# Substitutions in an antibody Fv directed at ribosomal protein S20

The target was 30S ribosomal protein S20 from Candidatus Pacearchaeota.

Target sequence: MATAKSQGKKRQKKEKNVTTIKLNRETKSRLDNIRTYPKESYEEIIKKILGILNVCKMNPGLARAKLSEIDRQREINGLPR

Starting Fv, numbered sequentially along each chain: VH: QVQLVQSGAEVKKPGASVKVSCKASGYNFTERFMHWVRQAPGQRLEWMGDIYARSGYAGYNQKFKGRVTITRDTSASTAYMELSSLRSEDTAVYYCARIKNSAFSSWGQGTLVTVSS VL: DIVMTQSPLSLPVTPGEPASISCRSRQSLVDSDGNNLLAWYLQKPGQSPQLLIYKASNRFSGVPDRFSGSGSGTDFTLKISRVEAEDVGVYYCFQLLQVPFTFGGGTKLEIK

In silico complex, binder last:
């Protein structure tokens, strides 16, 4: 999944080097379906998705393995399907 | 009520292959992983691998990679484990199991596979 | 692989007396949410394993309250407050923090 486009990014604050983005509720819900444990932040979820995308072309087997591990962890933790 | 019913005992010669089936009922088969665990006589239980029934993607314990193949048939709510190039040390009871509550809460009855010359 | 070590290997117990079984993992079994992903099983002769305890301390449905689990991180204990004849079998601890999932070597509980 591609990184969600920022909508009129505000100037980053030097103190924490973070920013905000707006997402449609449906897109946010799709990110929730990739969460593998209840306290996993959206930053962690997005980094995980980007990590999988980084390997898709050159190592599709590893990409599939990483996707399957997400499903396994959700089952172990009893998260909704 | 969840039930996992496995195929019957098998006797095989070294070098052969065996395929054990596990028919699931009492839950939506495609929503869950099915796991395979074996136990040689007098030995601890050993996880072999699993399959996510929806995707059909299997994961394997590296110890068995290259000799074990895990598959499923969603229309029959059945998972399969095939072990090839059998050796005498593969003599064991093979179980299928399903995770709930962060543990294997449901187990098949076990399938004894005996490998002898 | 996460190595799981149990002690004792054999545990003869007089009926009515308590029993305690130790399980140690070579690395922490705590997940990202702080849960200990450690389970205990009893395998009676000729039977499939049956779940006793999940997440280190939660008793599975139908398991008598004489069974309790405790511990965290790398050191876990299963206790039986008053052993009964039906408790005979081999007890296994089991981790599901990461693949390959691994079992302890077992503790054989016997009535003496």
């Amino acid at each position: 999944m591609a990184t969600a486009k920022s909508q009129g990014k505000k100037r980053q604050k030097k103190e924490k080097n973070v920013t905000t983005i707006k997402l449609n509720r449906e897109t946010k819900s799709r990110l929730d379906n990739i969460r593998t444990y209840p306290k996993e932040s959206y930053e962690e979820i997005i980094k995980k998705i980007l990590g999988i995308l980084n390997v898709c072309k050159m190592n599709p087997g590893l990409a599939r393995a990483k996707l399957s591990e997400i499903d396994r962890q959700r089952e172990i933790n009893g998260l909704p399907r | 009520q969840v039930q996992l019913v496995q195929s019957g005992a098998e006797v095989k010669k070294p070098g052969a292959s065996v395929k054990v089936s596990c028919k699931a009922s009492g839950y939506n088969f495609t929503e869950r992983f099915m796991h395979w665990v074996r136990q040689a006589p007098g030995q601890r239980l050993e996880w072999m691998g699993d399959i996510y029934a929806r995707s059909g993607y299997a994961g394997y314990n590296q110890k068995f990679k290259g000799r074990v193949t895990i598959t499923r048939d969603t229309s029959a709510s059945t998972a399969y484990m095939e072990l090839s190039s059998l050796r005498s040390e593969d003599t064991a009871v093979y179980y299928c199991a399903r995770i709930k509550n962060s543990a294997f809460s449901s187990w098949g009855q076990g399938t004894l596979v005996t490998v002898s010359s | 692989d996460i190595v799981m070590t149990q002690s004792p290997l054999s545990l003869p117990v007089t009926p009515g007396e308590p029993a305690s079984i130790s399980c140690r993992s070579r690395q922490s079994l705590v997940d990202s949410d702080g849960n200990n992903l450690l389970a205990w099983y009893l395998q009676k002769p000729g039977q499939s394993p049956q779940l006793l305890i999940y997440k280190a301390s939660n008793r599975f449905s139908g398991v008598p309250d004489r069974f309790s689990g405790s511990g965290s991180g790398t050191d876990f204990t299963l206790k039986i407050s008053r052993v009964e004849a039906e408790d005979v079998g081999v007890y296994y601890c089991f981790q599901l923090l990461q693949v390959p999932f691994t079992f302890g070597g077992g503790t054989k509980l016997e009535i003496k």

All structures and binding effects were computed rather than measured, and they may be mistaken.

## Heavy I99L and light V99I

Following heavy I99L and light V99I, the complex showed poorer predicted binding than the starting design, which served as the baseline. Heavy L99 still lay against target E75 and I76, and light I99 against target R72. Elsewhere, light D33 lost contact with target K39. Shifting a branch or adding a carbon may have disturbed a close fit, but the contacts offered no clear explanation.

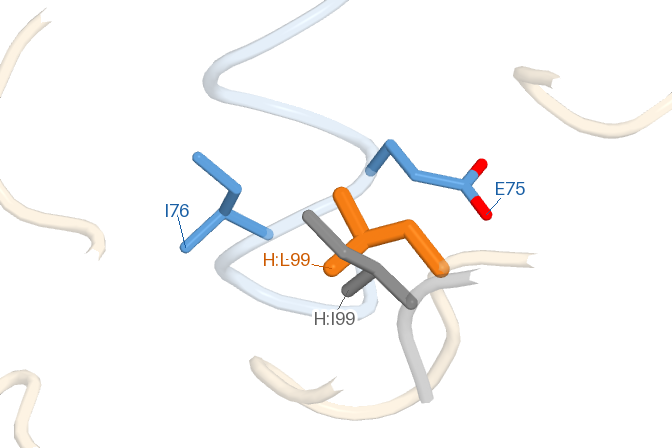
Heavy I99L beside target E75 and I76, with the old side chain in gray, the new one in orange and target residues in blue. The close-ups each come from a single predicted structure, whose polar contacts are dashed; the text goes by what most predictions agree on, which may be fewer bonds.

## Heavy Y57F, heavy S102M and light D33R

The main point about heavy Y57F, heavy S102M and light D33R was that they weakened the modelled interaction. Heavy F57 covered target R64, A65 and S68 as tyrosine had, while light R33 kept target Y37 and exchanged K39 for P38. Heavy S102 had formed a hydrogen bond to the backbone of target I76, whereas methionine only rested against I76 and N77. Losing the serine hydroxyl was a plausible cost, though it was not tested alone.

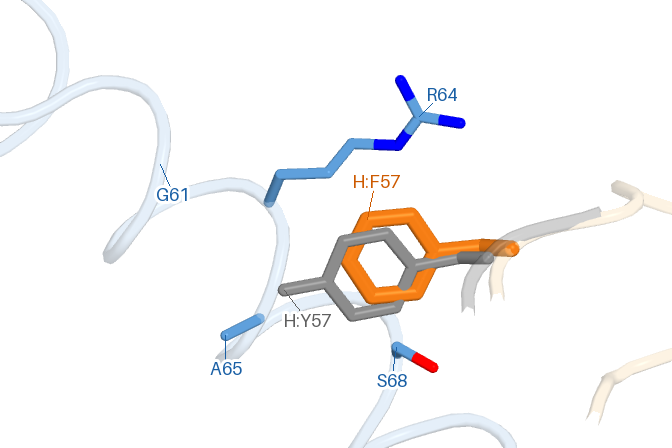
Heavy Y57F with target G61, R64, A65 and S68.

## Heavy E31Q and D50K

After heavy E31Q and D50K, the binder was expected to bind far more loosely, and it could not be placed reliably on the target. In the baseline, heavy E31 made a backbone hydrogen bond with target R81, and heavy D50 formed a salt bridge with target R72. Lysine would bring a positive charge up to that arginine, making the charge reversal the likelier cause.

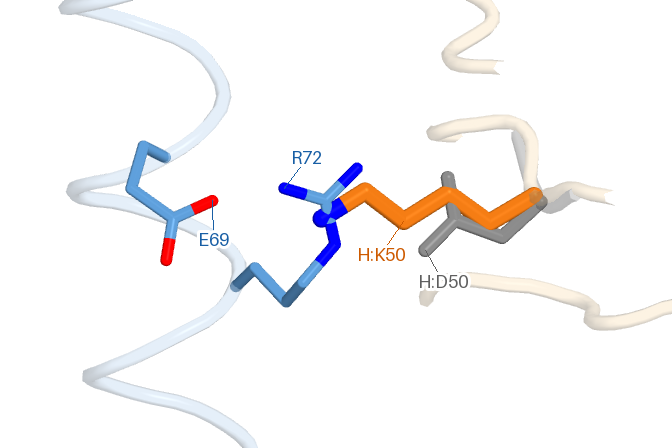
Heavy D50K laid onto the baseline pose, with target E69 and R72.

## Light D33V and F101K

Light D33V and F101K were evaluated together, and predicted binding was weaker than for the baseline. Light V33 retained target Y37 but not K39. Light F101 had lain against target R72 and I76, whereas lysine found no stable partner, probably because a flexible cation suited neither an arginine nor a hydrocarbon surface. Light V99 also lost target R72, and heavy R54 came near the similarly charged target R81.

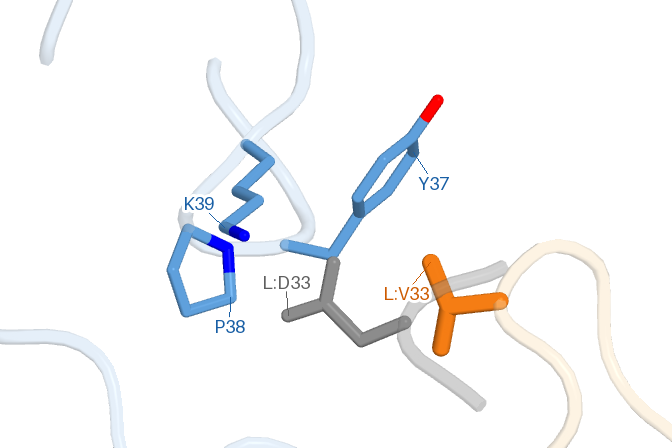
Light D33V with target Y37, P38 and K39.

## Heavy H35F, heavy Y57F and light L37F

Following heavy H35F, heavy Y57F and light L37F, computed binding was severely impaired, and no dependable complex emerged. Heavy Y57 had covered target R64, A65 and S68, while heavy H35 had only grazed target E75, and light L37 target I76. Such marginal contacts did not necessarily leave room for phenyl rings, which may have crowded the binding loops.

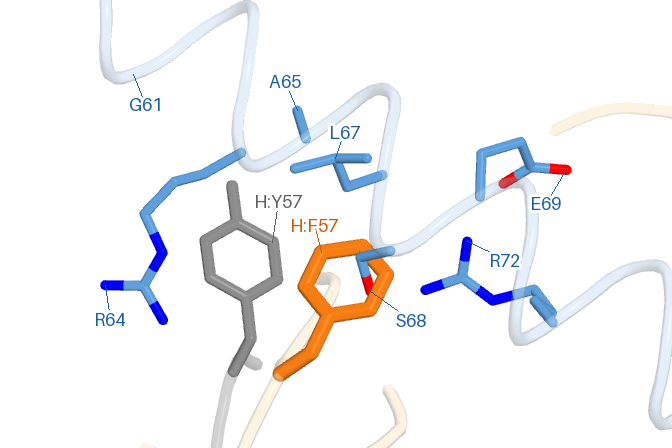
Heavy Y57F superimposed on the baseline pose, with target residues including R64, A65 and S68.

## Heavy E31R, light L96V and light V99H

What mattered about heavy E31R, light L96V and light V99H was that they greatly weakened the predicted interaction. The bound arrangement became uncertain, leaving only the old contacts as a guide. Arginine at heavy 31 may have repelled target R81, which already had heavy R32 nearby. The light substitutions shortened the side chain against target I76 and put a bulkier, polar ring beside target R72.

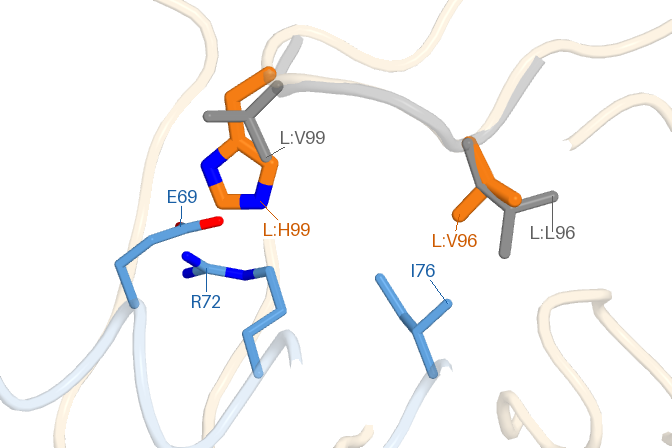
Light V99H and L96V laid onto the baseline pose, with target E69, R72 and I76.

## Heavy Y57T and S102F

After heavy Y57T and S102F, the binder was predicted to hold the target more loosely. Heavy T57 merely brushed target R64 and S68, where the tyrosine ring had spanned both along with A65. Heavy F102 met target I76 and N77 but lacked the serine's hydrogen bond. Heavy I99 also lost target E75, and light D33 lost target K39. The new ring apparently did not repay these losses.

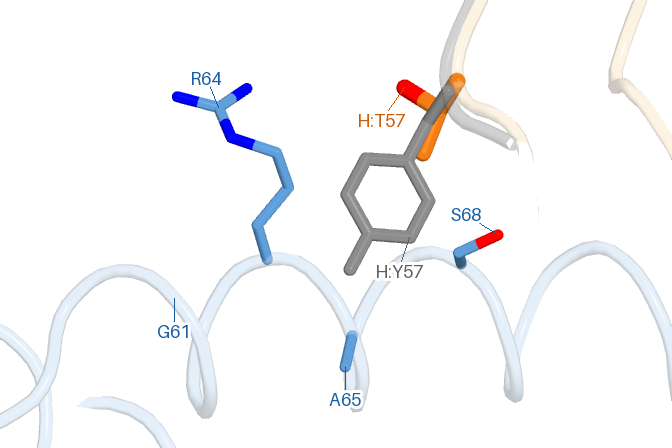
Heavy Y57T with target G61, R64, A65 and S68.

## Heavy D50F, heavy S102R and light L96R

When heavy D50F, heavy S102R and light L96R were evaluated, predicted binding fell far below the baseline, with no trustworthy placement on the target. The substitutions removed the carboxylate paired with target R72, the hydroxyl bonded to the backbone of target I76, and a leucine lying against I76. They also added positive charge near R72. Any of these could have contributed.

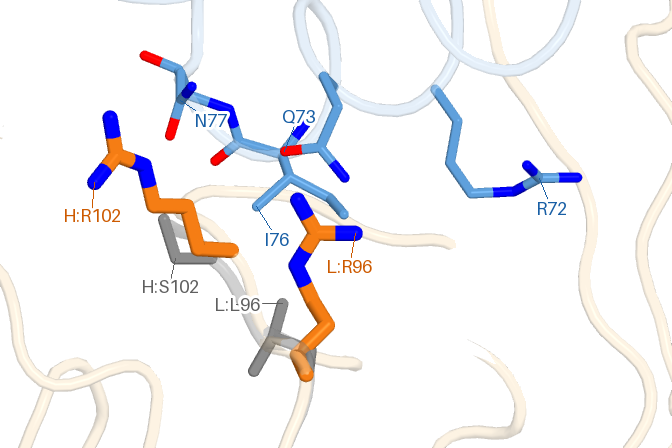
Heavy S102R and light L96R superimposed on the baseline pose, with target R72, Q73, I76 and N77.

## Heavy E31H, F33R and S102L

Following heavy E31H, F33R and S102L, modelled binding was much poorer and the geometry of the complex was unresolved. Heavy F33 had lain across target D71, R72 and E75, with a backbone hydrogen bond to E75. Arginine probably replaced that ring poorly, despite the acidic neighbors. Its effect could not be separated from those of changing heavy E31 beside target R81 and heavy S102 beside target I76.

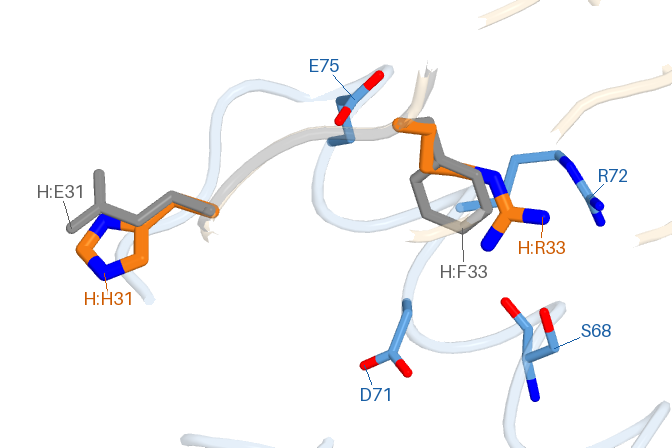
Heavy F33R and E31H laid onto the baseline pose, with target S68, D71, R72 and E75.

## Heavy E31D and Y52L

The thing to know about heavy E31D and Y52L was that they left the predicted interaction about the same, so the baseline stood. Heavy D31 only skimmed target R81, without the former backbone hydrogen bond, and heavy L52 took over the tyrosine's contact with target D71. Heavy I99 lost target E75 and light D33 lost target K39, suggesting that neither loss alone explained the earlier declines.

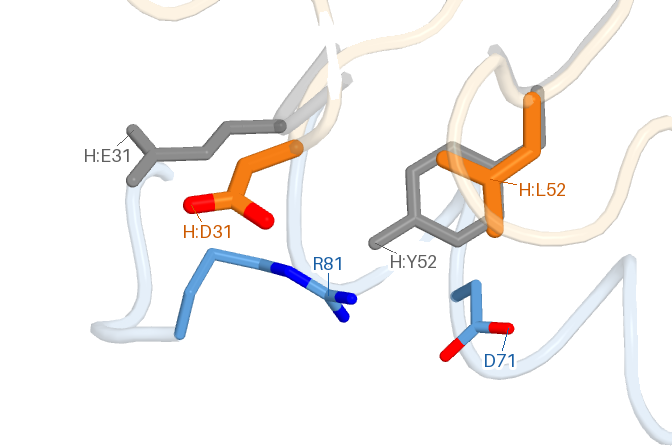
Heavy E31D and Y52L with target D71 and R81.

## Heavy F33L, heavy G59N and light L37F

After heavy F33L, heavy G59N and light L37F, much looser binding was expected, and no reliable binding mode was found. Leucine preserved hydrophobicity at heavy 33 but lacked the flat face that had met target D71, R72 and E75. The other substitutions added bulk at glancing contacts, heavy 59 near target R72 and light 37 near target I76. Lost packing and crowding were both plausible.

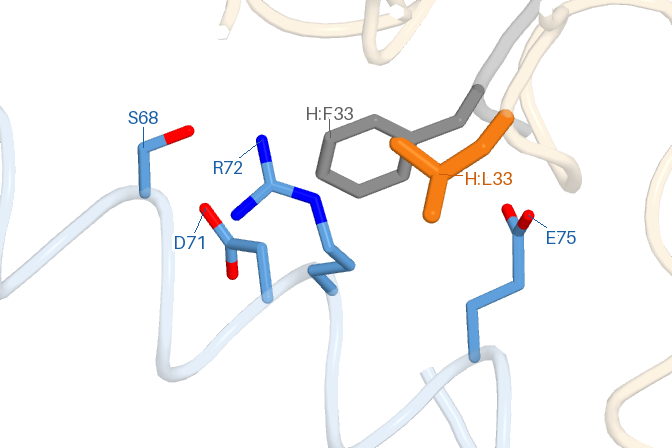
Heavy F33L superimposed on the baseline pose, with target S68, D71, R72 and E75.

## Heavy D50E, heavy S55P and light L37Y

Evaluation of heavy D50E, heavy S55P and light L37Y gave far weaker predicted binding than the baseline and no convincing complex. Glutamate kept the charge at heavy 50, but its length may have misaligned the salt bridge with target R72. Alternatively, proline may have distorted the heavy loop bordering target R64, or tyrosine may have overfilled the space near target I76.

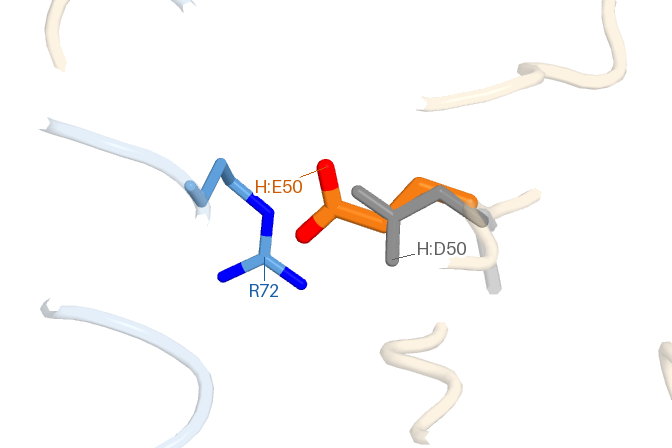
Heavy D50E laid onto the baseline pose, with target R72.

## Light D33G and V99E

Following light D33G and V99E, predicted binding deteriorated sharply and the binder's position became uncertain. Glycine removed the side chain that had met target Y37 and K39, and may have loosened its loop. Glutamate might seem a natural partner for target R72, but valine had engaged that residue through packing. A carboxylate could have been costly to bury there, particularly with target E69 nearby.

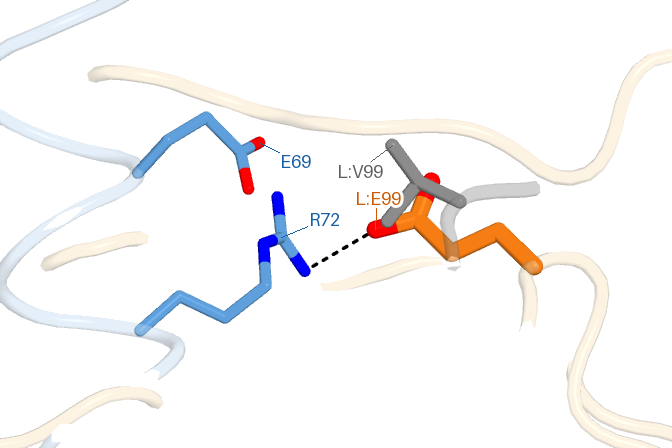
Light V99E with target E69 and R72.

## Heavy Y52D, light D33N and light L96T

The notable feature of heavy Y52D, light D33N and light L96T was that they scarcely altered the computed strength of the interaction, and they were not retained. Heavy D52 exchanged packing against target D71 for a like-charge approach to it, perhaps offset by a new salt bridge with target R81. Light N33 kept target Y37 but not K39, and light T96 still met target I76. Elsewhere, heavy R54 pressed against target R81 despite their shared charge, and heavy I99 lost target E75.

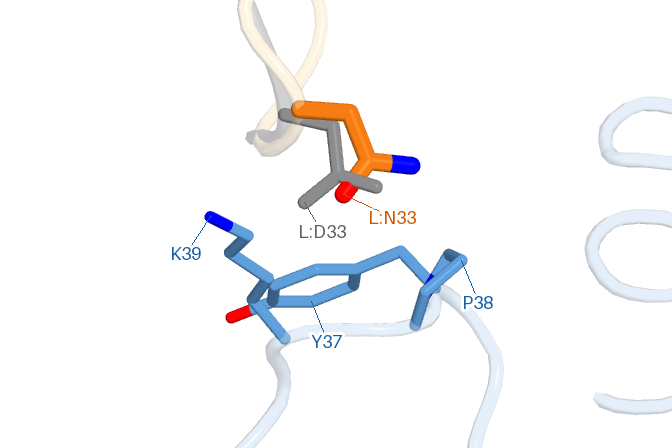
Light D33N with target Y37, P38 and K39.

## Light L96I and V99T

After light L96I and V99T, the binder was predicted to bind more tightly, and this variant became the baseline. The partners were unchanged: light I96 lay against target I76, and light T99 against target R72. Isoleucine may have fitted the hydrophobic contact better, while threonine offered valine's shape with a polarity perhaps better suited to arginine. Neither substitution could be credited individually.

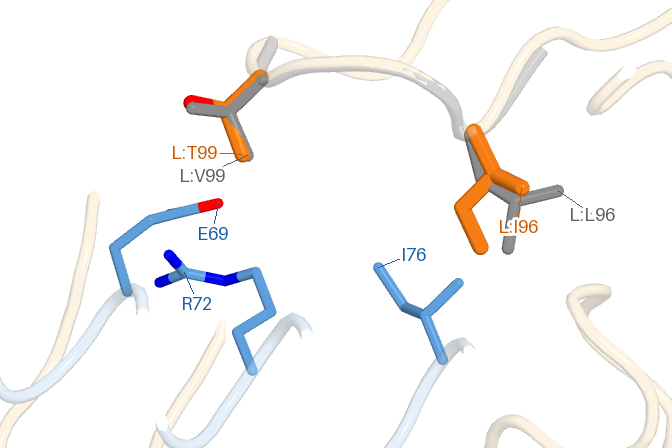
Light V99T and L96I with target E69, R72 and I76.

## Heavy M34I, heavy S55T and light S32N

Heavy M34I, heavy S55T and light S32N were evaluated on the new baseline, and predicted binding was stronger, so all three were carried forward. Heavy 34 had no persistent target contact before or after, heavy T55 gave up a faint contact with target R64, and light N32 met target Y37 as serine had. These contacts did not explain the gain, although a subtle change in loop shape was possible.

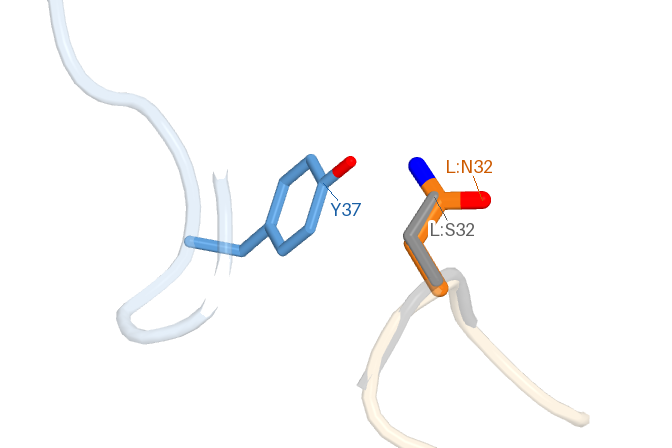
Light S32N with target Y37.

## Heavy Y52F and light L97I

Following heavy Y52F and light L97I, the complex showed essentially unchanged predicted binding, and the baseline was kept. Heavy F52 preserved the contact with target D71, suggesting that the tyrosine hydroxyl was dispensable. Light I97 lost the leucine's marginal contact with target Q73.

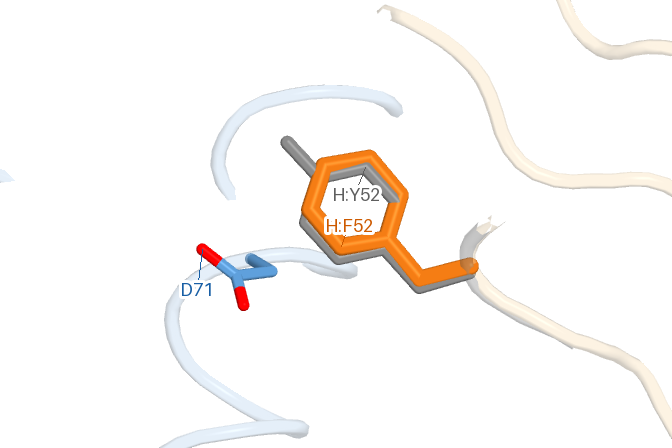
Heavy Y52F with target D71.

## The resulting design and the target's preferences

The best design carried heavy M34I and S55T with light S32N, L96I and V99T. It was predicted to bind better than the starting Fv, with moderate confidence in the modelled interface.

Final sequence: VH: QVQLVQSGAEVKKPGASVKVSCKASGYNFTERFIHWVRQAPGQRLEWMGDIYARTGYAGYNQKFKGRVTITRDTSASTAYMELSSLRSEDTAVYYCARIKNSAFSSWGQGTLVTVSS VL: DIVMTQSPLSLPVTPGEPASISCRSRQSLVDNDGNNLLAWYLQKPGQSPQLLIYKASNRFSGVPDRFSGSGSGTDFTLKISRVEAEDVGVYYCFQILQTPFTFGGGTKLEIK

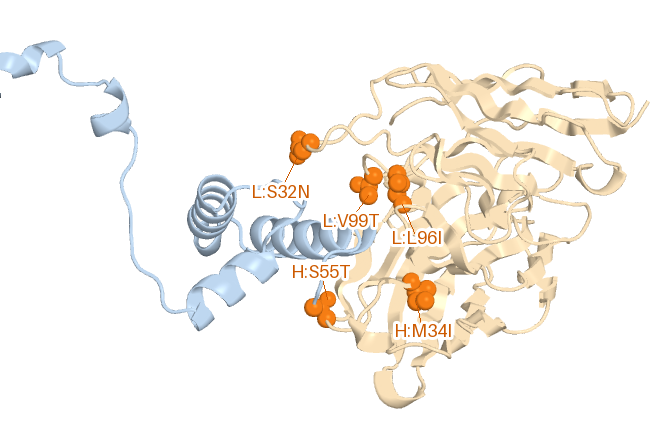
The whole final complex, with the target in pale blue, the binder in pale orange and side chains that differ from the start as orange spheres.

The interface centered on the helical target surface around R72, E75 and I76. Since every variant combined substitutions, preferences at single positions remained inferences. In the heavy chain, the predictions favored aspartate at 50 to pair with target R72, phenylalanine at 33 across target D71, R72 and E75, and tyrosine at 57 over target R64, A65 and S68. They also favored isoleucine at heavy 99 against target E75 and I76, and a small hydrogen-bonding serine at heavy 102 for the I76 backbone.

In the light chain, they favored compact, branched side chains, with I96 against target I76 and T99 against target R72, and the aromatic F101 spanning both. Polar light N32 and D33 lay against target Y37. Heavy 52 appeared the most permissive position, accepting leucine, phenylalanine or aspartate.

The predictions disfavored variants that brought positive charge toward target R72, replaced heavy F33 or D50 even conservatively, enlarged heavy 102 or light 99, or put an aromatic ring at light 37.